# Side-chain edits at the interface between LexA and an antibody Fv

The surface of LexA covered by this antibody is a patch of strands and loops where basic side chains surround a few small aliphatic ones. LexA is the bacterial repressor that controls the SOS response to DNA damage. The binder is an Fv, a paired heavy-chain and light-chain variable domain, and each chain is numbered sequentially from its first residue. All structures and outcomes here are computed, not measured, so real binding may differ from what the models predict.

Target, LexA: MNEQDKWDKNSSKTIDIPLLGVVACGVPMLAEENILERIPIDTNIAKPPYKYFLLRAKGTSMNKKDIEEGDLLLVRVQSTANNGDIVVALVNDEATVKEYRKVGNIVVLKPHSTDPDNKRIILTENLVIQGIVVLVIPRV

Starting binder, heavy chain then light chain: VH: DVQLKQSGPGLVQPSQSLSITCTVSGFSPTNWADHWVRQSPGKGLEWLGVITYDGSTKYNAAFISRLTISKDNSKSQVFFKMNSLQANDTGIYYCGRGETRDVILYWGQGTSVTVSS VL: DIQMTQTTSSLSASLGDRVTISCRASQDIDDDLNWYQQKPDGTVKLLIYYADILYSGVPSRFSGSGSGTDYSLTISNLEQEDIATYFCQQFDNGLVTFGGGTKLEIK

Folding the sequences together gives this model.
Amino acid sequence: MNEQDKWDKNSSKTIDIPLLGVVACGVPMLAEENILERIPIDTNIAKPPYKYFLLRAKGTSMNKKDIEEGDLLLVRVQSTANNGDIVVALVNDEATVKEYRKVGNIVVLKPHSTDPDNKRIILTENLVIQGIVVLVIPRV
Amino acid sequence: DVQLKQSGPGLVQPSQSLSITCTVSGFSPTNWADHWVRQSPGKGLEWLGVITYDGSTKYNAAFISRLTISKDNSKSQVFFKMNSLQANDTGIYYCGRGETRDVILYWGQGTSVTVSS
Amino acid sequence: DIQMTQTTSSLSASLGDRVTISCRASQDIDDDLNWYQQKPDGTVKLLIYYADILYSGVPSRFSGSGSGTDYSLTISNLEQEDIATYFCQQFDNGLVTFGGGTKLEIK
Repeated sequence: MNEQDKWDKNSSKTIDIPLLGVVACGVPMLAEENILERIPIDTNIAKPPYKYFLLRAKGTSMNKKDIEEGDLLLVRVQSTANNGDIVVALVNDEATVKEYRKVGNIVVLKPHSTDPDNKRIILTENLVIQGIVVLVIPRV
Repeated sequence: DVQLKQSGPGLVQPSQSLSITCTVSGFSPTNWADHWVRQSPGKGLEWLGVITYDGSTKYNAAFISRLTISKDNSKSQVFFKMNSLQANDTGIYYCGRGETRDVILYWGQGTSVTVSS
Repeated sequence: DIQMTQTTSSLSASLGDRVTISCRASQDIDDDLNWYQQKPDGTVKLLIYYADILYSGVPSRFSGSGSGTDYSLTISNLEQEDIATYFCQQFDNGLVTFGGGTKLEIK
């Protein structure tokens, strides 16, 4: 860390992170027409050189993991996950937020919900991971 | 073609130690967990402990004082050692392997152990 | 200290029957349950993992169901090769408990 980085850190450096309207496949997801706003996030949280986006949580599929509807999810962009990660993934072109589990060639996207109608999703293919949730920012 | 080959059966005298080696072949994932389970007459399956590829262990509380599970990744081997055997430790001892501690995908054929008094 | 109970220790059925084997947990285990088959020669194989996911190569006549504390293994169209003892197994952060087993015989 050089002297410039030290001063920047001491002045509460932020980076503007896009809040997305729609989660879609690939790079077009970050196109300007899909960005609702940009929210400043501390660089100690959204660390360079990683890429991030924000997404508003919808529904109750993860409310046992303290993700409530309307919370902001800080998502680190990546196409892979480890077991136990909370992922943002596309399943049949729809976004979902679930716990990722893999056994052999089977992926299980597990909800943590008080609503029993929130079911696991079991996949052998057609999973597109958009990223992993690294922080939940509660609705104010 | 995943095979878990266990060391052979034996008679063990009371208060002696039991050592079993589980040699794994054909298992491609670098992350793994290896469980040890025994079956005594009339008692069904009893979980003894687990070791993961990084050397982390968990043991059944009833066995923790006399059980050690260890590994040698270069030989694809996991080692089971249990001290102070008594007659009620007679049974069949299994190793089992999965990609995580959650699910045992493959089982060894078992090691028959008799503790005679 | 999660206890797994299979209240039926043995069960007889005819070829072609539909058989259900029950397993009960002492607390909610959130589908963290597997089923194993032990043949008479001692060979043990995985059948079902995460309560209801069929393992690769296992015949489709096997299925798992249940949630919370109550789980079941179902064998439809029972075959001679299904003579075995069936064990449920829960896992919790690396700790494991087995049920007592259900021995299935063909009459």

On the target, R101, K110 and R120 supply the positive charge, while V103, V108 and I122 supply the greasy contacts. In the starting model, light-chain D30, D32 and D52 form salt bridges with the basic residues. Light-chain Y49, Y50 and I53 pack on the aliphatic ones, and Y50 also packs on R101. The heavy chain contributes E99, whose side chain hydrogen-bonds to the backbone of target G104. Each mutant below is compared with the parent sequence, meaning the best design so far.

Mutant 1. The edit is light-chain D32E, in CDR-L1. D32 forms salt bridges with target R101 and K110. Against the target, the D32E variant is predicted to perform worse than the parent sequence, which is retained. The model gives E32 no reliable placement. Both side chains are acidic, so the extra length of glutamate is the likelier problem.

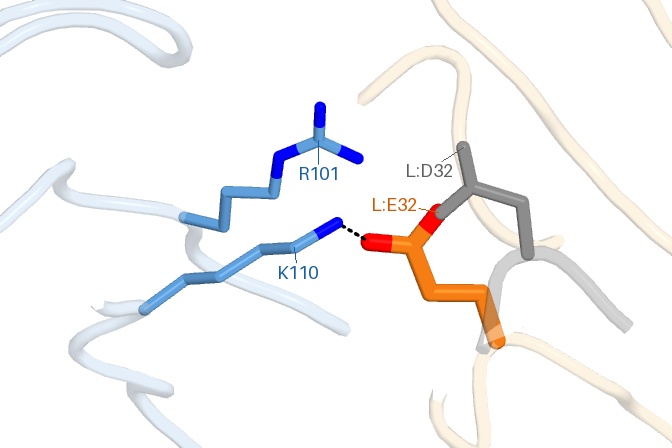
Light-chain D32E, with the old side chain in gray, the new one in orange and target residues R101 and K110 in blue. In every panel, a dashed line is a polar contact in that particular model; a bond that most other predictions lack is treated as absent in the text.

Mutant 2. The edit is light-chain I53L, in CDR-L2. I53 packs on target I122. When I53L is introduced, the complex with the target is predicted to be tighter, and L53 joins the parent sequence. L53 still packs on I122, so the listed contacts do not explain the gain.

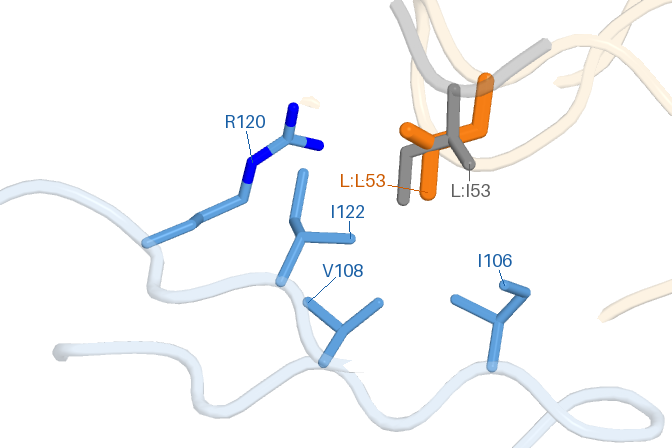
Light-chain I53L beside target residues I106, V108, R120 and I122.

Mutant 3. The edit is heavy-chain L105Q, in CDR-H3. L105 makes only slight contact with target V103. The L105Q variant's engagement with the target likely intensifies, by a large predicted margin, and Q105 is carried forward. Q105 now packs on V103. Elsewhere, heavy-chain N31 hydrogen-bonds to N82, while E99 gains a backbone hydrogen bond to N83 and packs on V103. Light-chain Y50 loses its packing on V103, and L53 its packing on I122. A polar side chain may suit this partly exposed edge better than leucine, though the wider rearrangement could matter as much.

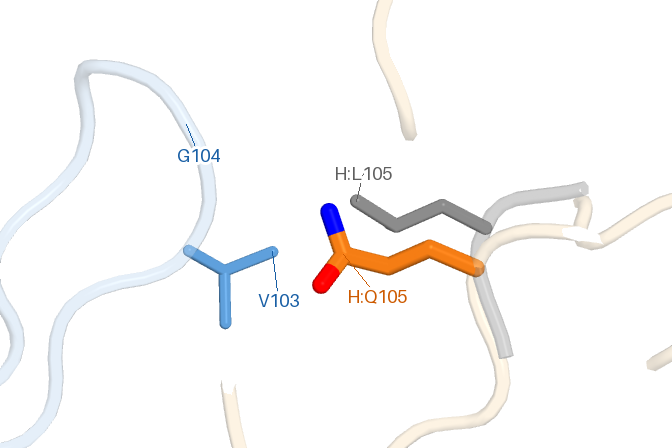
Heavy-chain L105Q beside target residues V103 and G104.

Mutant 4. The edits are heavy-chain T100H, in CDR-H3, plus light-chain D52R, in CDR-L2. T100 packs on target N83, and D52 forms a salt bridge with R120. Against the target, the T100H + D52R variant is predicted to perform far worse than the parent sequence, which stays in place. Neither new side chain is placed with confidence. Arginine at position 52 would put like charge opposite R120, a plausible source of repulsion, but the pair does not show how much each edit costs.

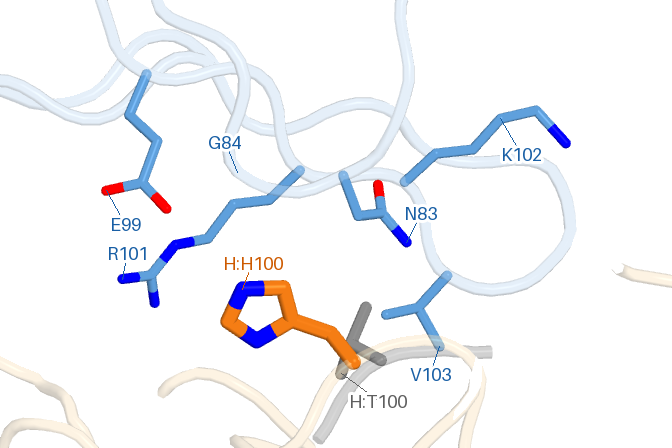
Heavy-chain T100H beside target residues N83, G84, E99, R101, K102 and V103.

Mutant 5. The edit is light-chain D32H. In the parent sequence, D32 still bridges target R101 and K110. When D32H is introduced, the complex with the target is predicted to be much weaker, and D32 is kept. H32 has no dependable position in the model. Histidine lacks the negative charge of aspartate, which probably removes the attraction to the two basic residues.

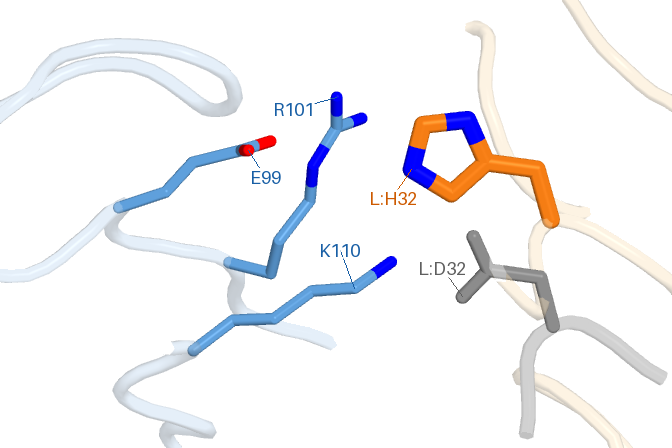
Light-chain D32H beside target residues E99, R101 and K110.

Mutant 6. The edit is light-chain D32R, replacing the same acid that pairs with target R101 and K110. The D32R variant's engagement with the target likely fades, and by a large margin, so the parent sequence is unchanged. The placement of R32 is again uncertain. A positive side chain facing two others would be expected to repel them.

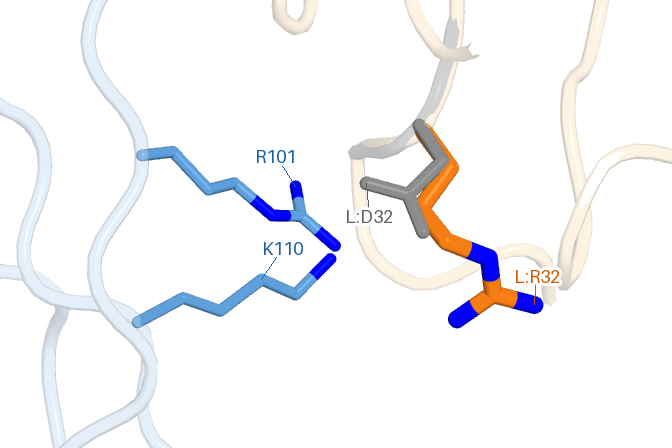
Light-chain D32R, with the variant laid onto the earlier design's pose, beside target residues R101 and K110.

Mutant 7. The edits are light-chain D31L, in CDR-L1, plus light-chain L53I, which restores the starting residue in CDR-L2. D31 lies at the margin of target R120, and L53 makes only light contact with V108, R120 and I122. Against the target, the D31L + L53I variant is predicted to perform better than the parent sequence, and both edits are carried forward. L31 packs on R120, I53 packs on I122, and Y50 regains its packing on V103. The added hydrophobic contact may help, but the two edits arrive together and their shares cannot be separated.

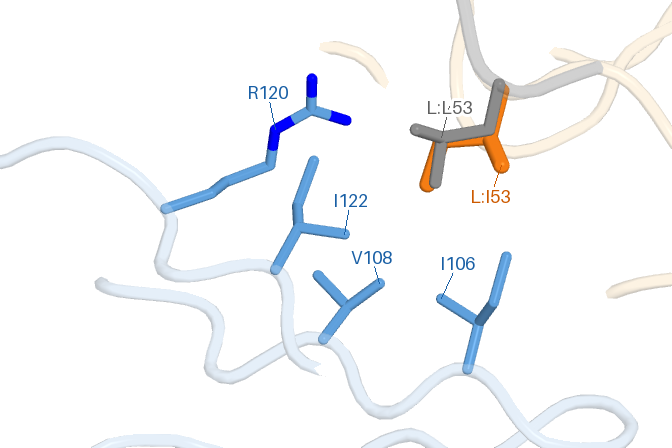
Light-chain L53I beside target residues I106, V108, R120 and I122.

Mutant 8. The edits are heavy-chain T100Q plus light-chain D32E. T100 packs on target N83, and D32 bridges R101 and K110. When T100Q + D32E is introduced, the complex with the target is predicted to be much weaker, so neither edit is kept. Yet Q100 packs on N83 and hydrogen-bonds to it and to the backbone of K102, while E32 keeps both salt bridges. Light-chain F91 does lose its packing on R101, but the contacts as a whole do not account for so large a drop.

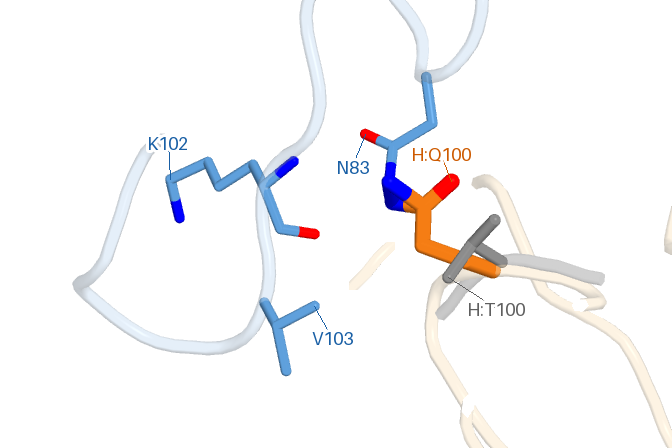
Heavy-chain T100Q beside target residues N83, K102 and V103.

Mutant 9. The edit is light-chain D28T, in CDR-L1. D28 sits near target K64 with only marginal contact. The D28T variant's engagement with the target likely fades, again by a large margin, and D28 stays. T28 has no lasting contact with the target, and the packing of Y50 on V103 and of F91 on R101 is also lost. Removing a negative charge near a lysine may contribute, although so slight a contact hardly explains the whole effect.

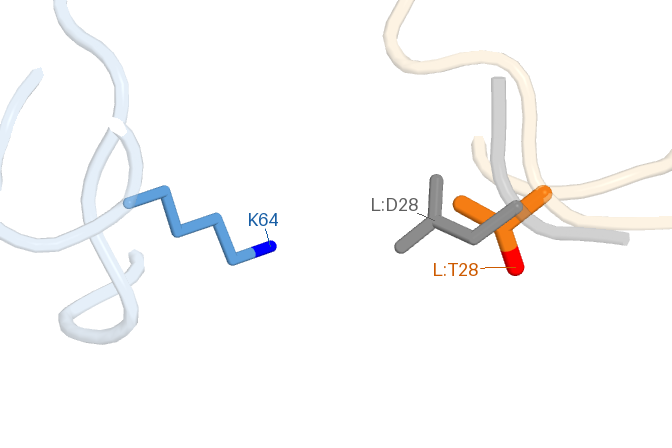
Light-chain D28T beside target residue K64.

Mutant 10. The edits are heavy-chain Q105E plus light-chain L31D. Q105 packs on target V103, and L31 packs on R120. Against the target, the Q105E + L31D variant is predicted to perform far worse than the parent sequence, which is retained. E105 has no stable contact, and D31 only grazes R120. Heavy-chain N31 loses its hydrogen bond to N82 and E99 its packing on V103, while light-chain D30 now packs on K110. The lost packing at both sites fits the decline, but the blame cannot be divided between them.

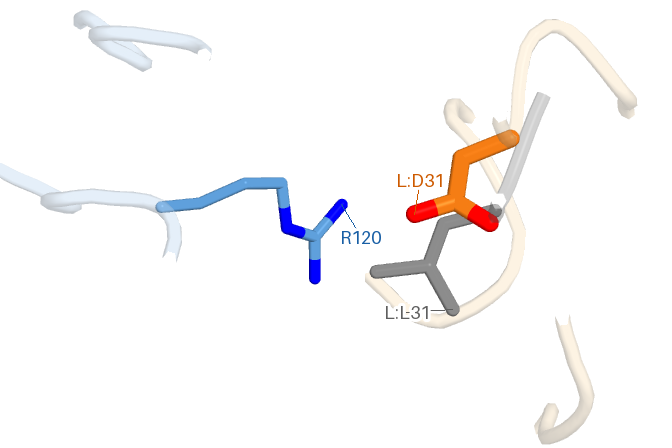
Light-chain L31D beside target residue R120.

Mutant 11. The edit is light-chain D30Y, in CDR-L1. D30 holds target K110 through both a salt bridge and a backbone hydrogen bond. When D30Y is introduced, the complex with the target is predicted to be much weaker, and D30 remains. Y30 reaches only the fringe of K64, and F91 no longer packs on R101. Tyrosine has no negative charge to offer K110, which is the likely cost.

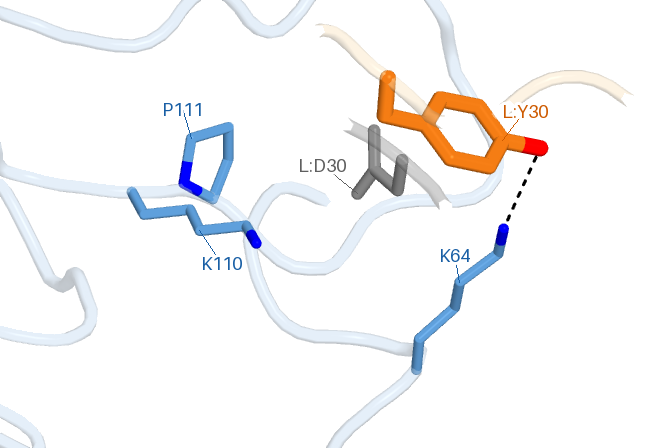
Light-chain D30Y beside target residues K64, K110 and P111.

Mutant 12. The edit is light-chain D32E, now alone in the current parent sequence, where D32 bridges target R101 and K110. The D32E variant's engagement with the target likely fades, by a large margin, and D32 is kept. The modelled pose shifts, and E32 holds no lasting contact. D30 loses both its links to K110, and heavy-chain N31 loses its bond to N82. New contacts form from L31 and Y50 to R120 and from Y49 to I106, but they do not appear to compensate. The longer acid probably fits poorly between the two basic residues.

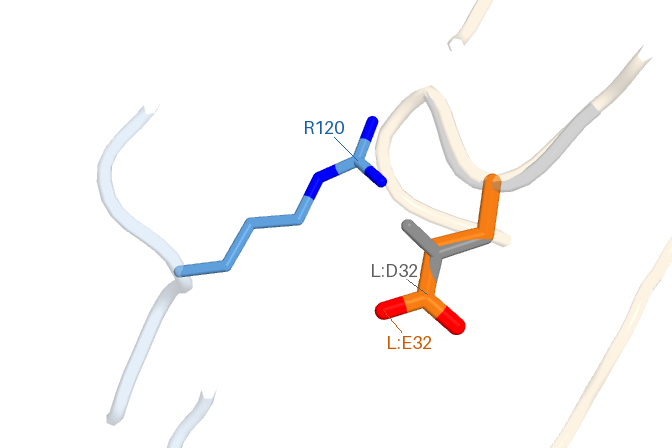
Light-chain D32E, with the old binder laid onto the new pose, beside target residue R120.

Mutant 13. The edit is heavy-chain T100N. T100 packs on target N83. Against the target, the T100N variant is predicted to perform on par with the parent sequence, which is kept. N100 still packs on N83 and adds a hydrogen bond to the backbone of K102, while heavy-chain D102 loses its salt bridge with R101. One polar contact gained and one lost may roughly cancel.

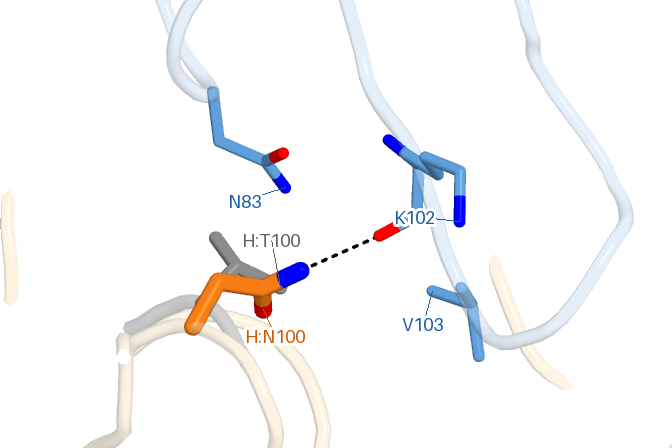
Heavy-chain T100N beside target residues N83, K102 and V103.

Mutant 14. The edit is light-chain D32Y, again replacing the partner of target R101 and K110. When D32Y is introduced, the complex with the target is predicted to be much weaker, and the parent sequence stands. Y32 hydrogen-bonds to E99 and packs on K110 and H112, while F91 loses its packing on R101. These contacts probably cannot replace the charge pairing that the neutral tyrosine gives up.

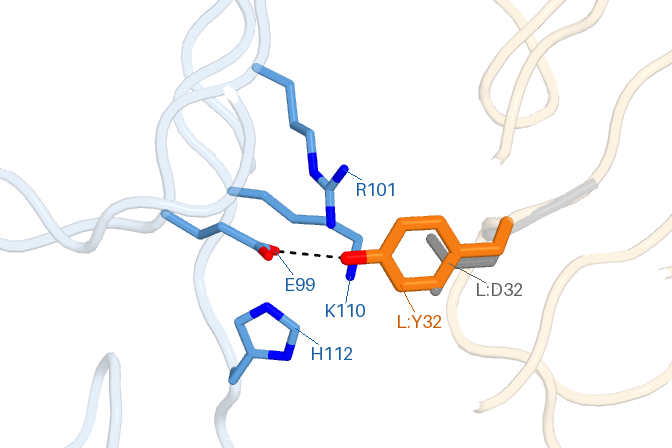
Light-chain D32Y beside target residues E99, R101, K110 and H112.

Mutant 15. The edit is heavy-chain Y53T, in CDR-H2. Y53 has no lasting contact with the target. The Y53T variant's engagement with the target likely remains steady, and Y53 is kept. T53 makes no lasting contact either, which fits the small effect, although N31 loses its hydrogen bond to N82.

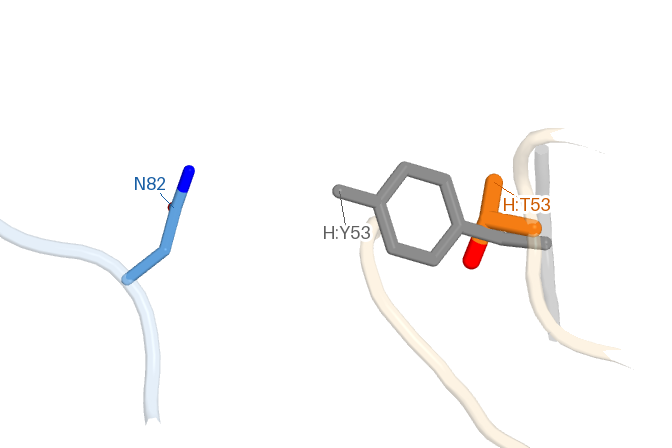
Heavy-chain Y53T beside target residue N82.

Mutant 16. The edit is light-chain Y50I, in CDR-L2. Y50 packs on target R101, V103 and V108 and makes a backbone hydrogen bond to R120. Against the target, the Y50I variant is predicted to perform far worse than the parent sequence, which is retained. I50 keeps the backbone bond and packs on R101 and K110, but loses V103 and V108. Isoleucine is smaller and not aromatic, so it likely covers less of this mixed surface.

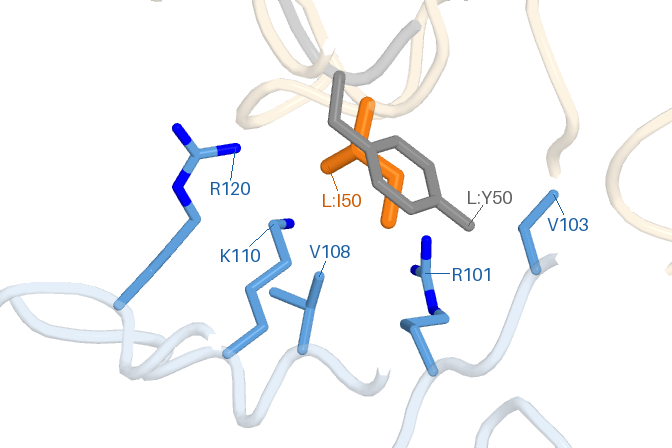
Light-chain Y50I beside target residues R101, V103, V108, K110 and R120.

The best design overall is therefore the one set by mutant 7. It differs from the start by heavy-chain L105Q and light-chain D31L, with I53 restored, and is predicted to bind far better than the start.

Final binder, heavy chain then light chain: VH: DVQLKQSGPGLVQPSQSLSITCTVSGFSPTNWADHWVRQSPGKGLEWLGVITYDGSTKYNAAFISRLTISKDNSKSQVFFKMNSLQANDTGIYYCGRGETRDVIQYWGQGTSVTVSS VL: DIQMTQTTSSLSASLGDRVTISCRASQDIDLDLNWYQQKPDGTVKLLIYYADILYSGVPSRFSGSGSGTDYSLTISNLEQEDIATYFCQQFDNGLVTFGGGTKLEIK

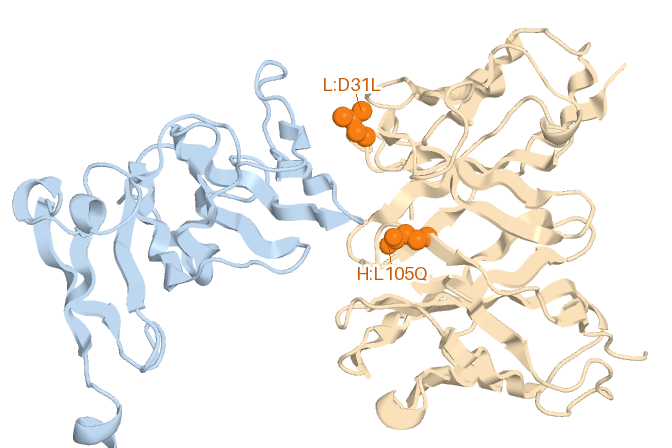
The whole final complex, with the target in pale blue, the binder in pale orange and the side chains that differ from the start as orange spheres.

What this target wants, as far as the predictions show, is a light chain that brings short acids to its basic residues. Position 32 is the clearest case: aspartate is favored facing R101 and K110, and glutamate, histidine, arginine and tyrosine all fare worse. Aspartate is also favored at light-chain 30, against K110, and at 28, near K64, though each rests on one substitution. At light-chain 52, aspartate pairs with R120, and arginine there was tried only alongside another edit.

Light-chain 50 favors a broad aromatic side chain over V103, V108 and R101. Leucine at light-chain 31 can pack on R120, but its value was never isolated. Position 53 accepts isoleucine or leucine, with no settled preference.

On the heavy chain, glutamine at 105 is favored over leucine beside V103, while glutamate there is doubtful, having been tested only in a pair. Position 100 takes threonine or asparagine equally well beside N83, and position 53 tolerates change. The main things to avoid are lost or reversed charge opposite the basic residues, and a longer acid at light-chain 32 even though its charge is right.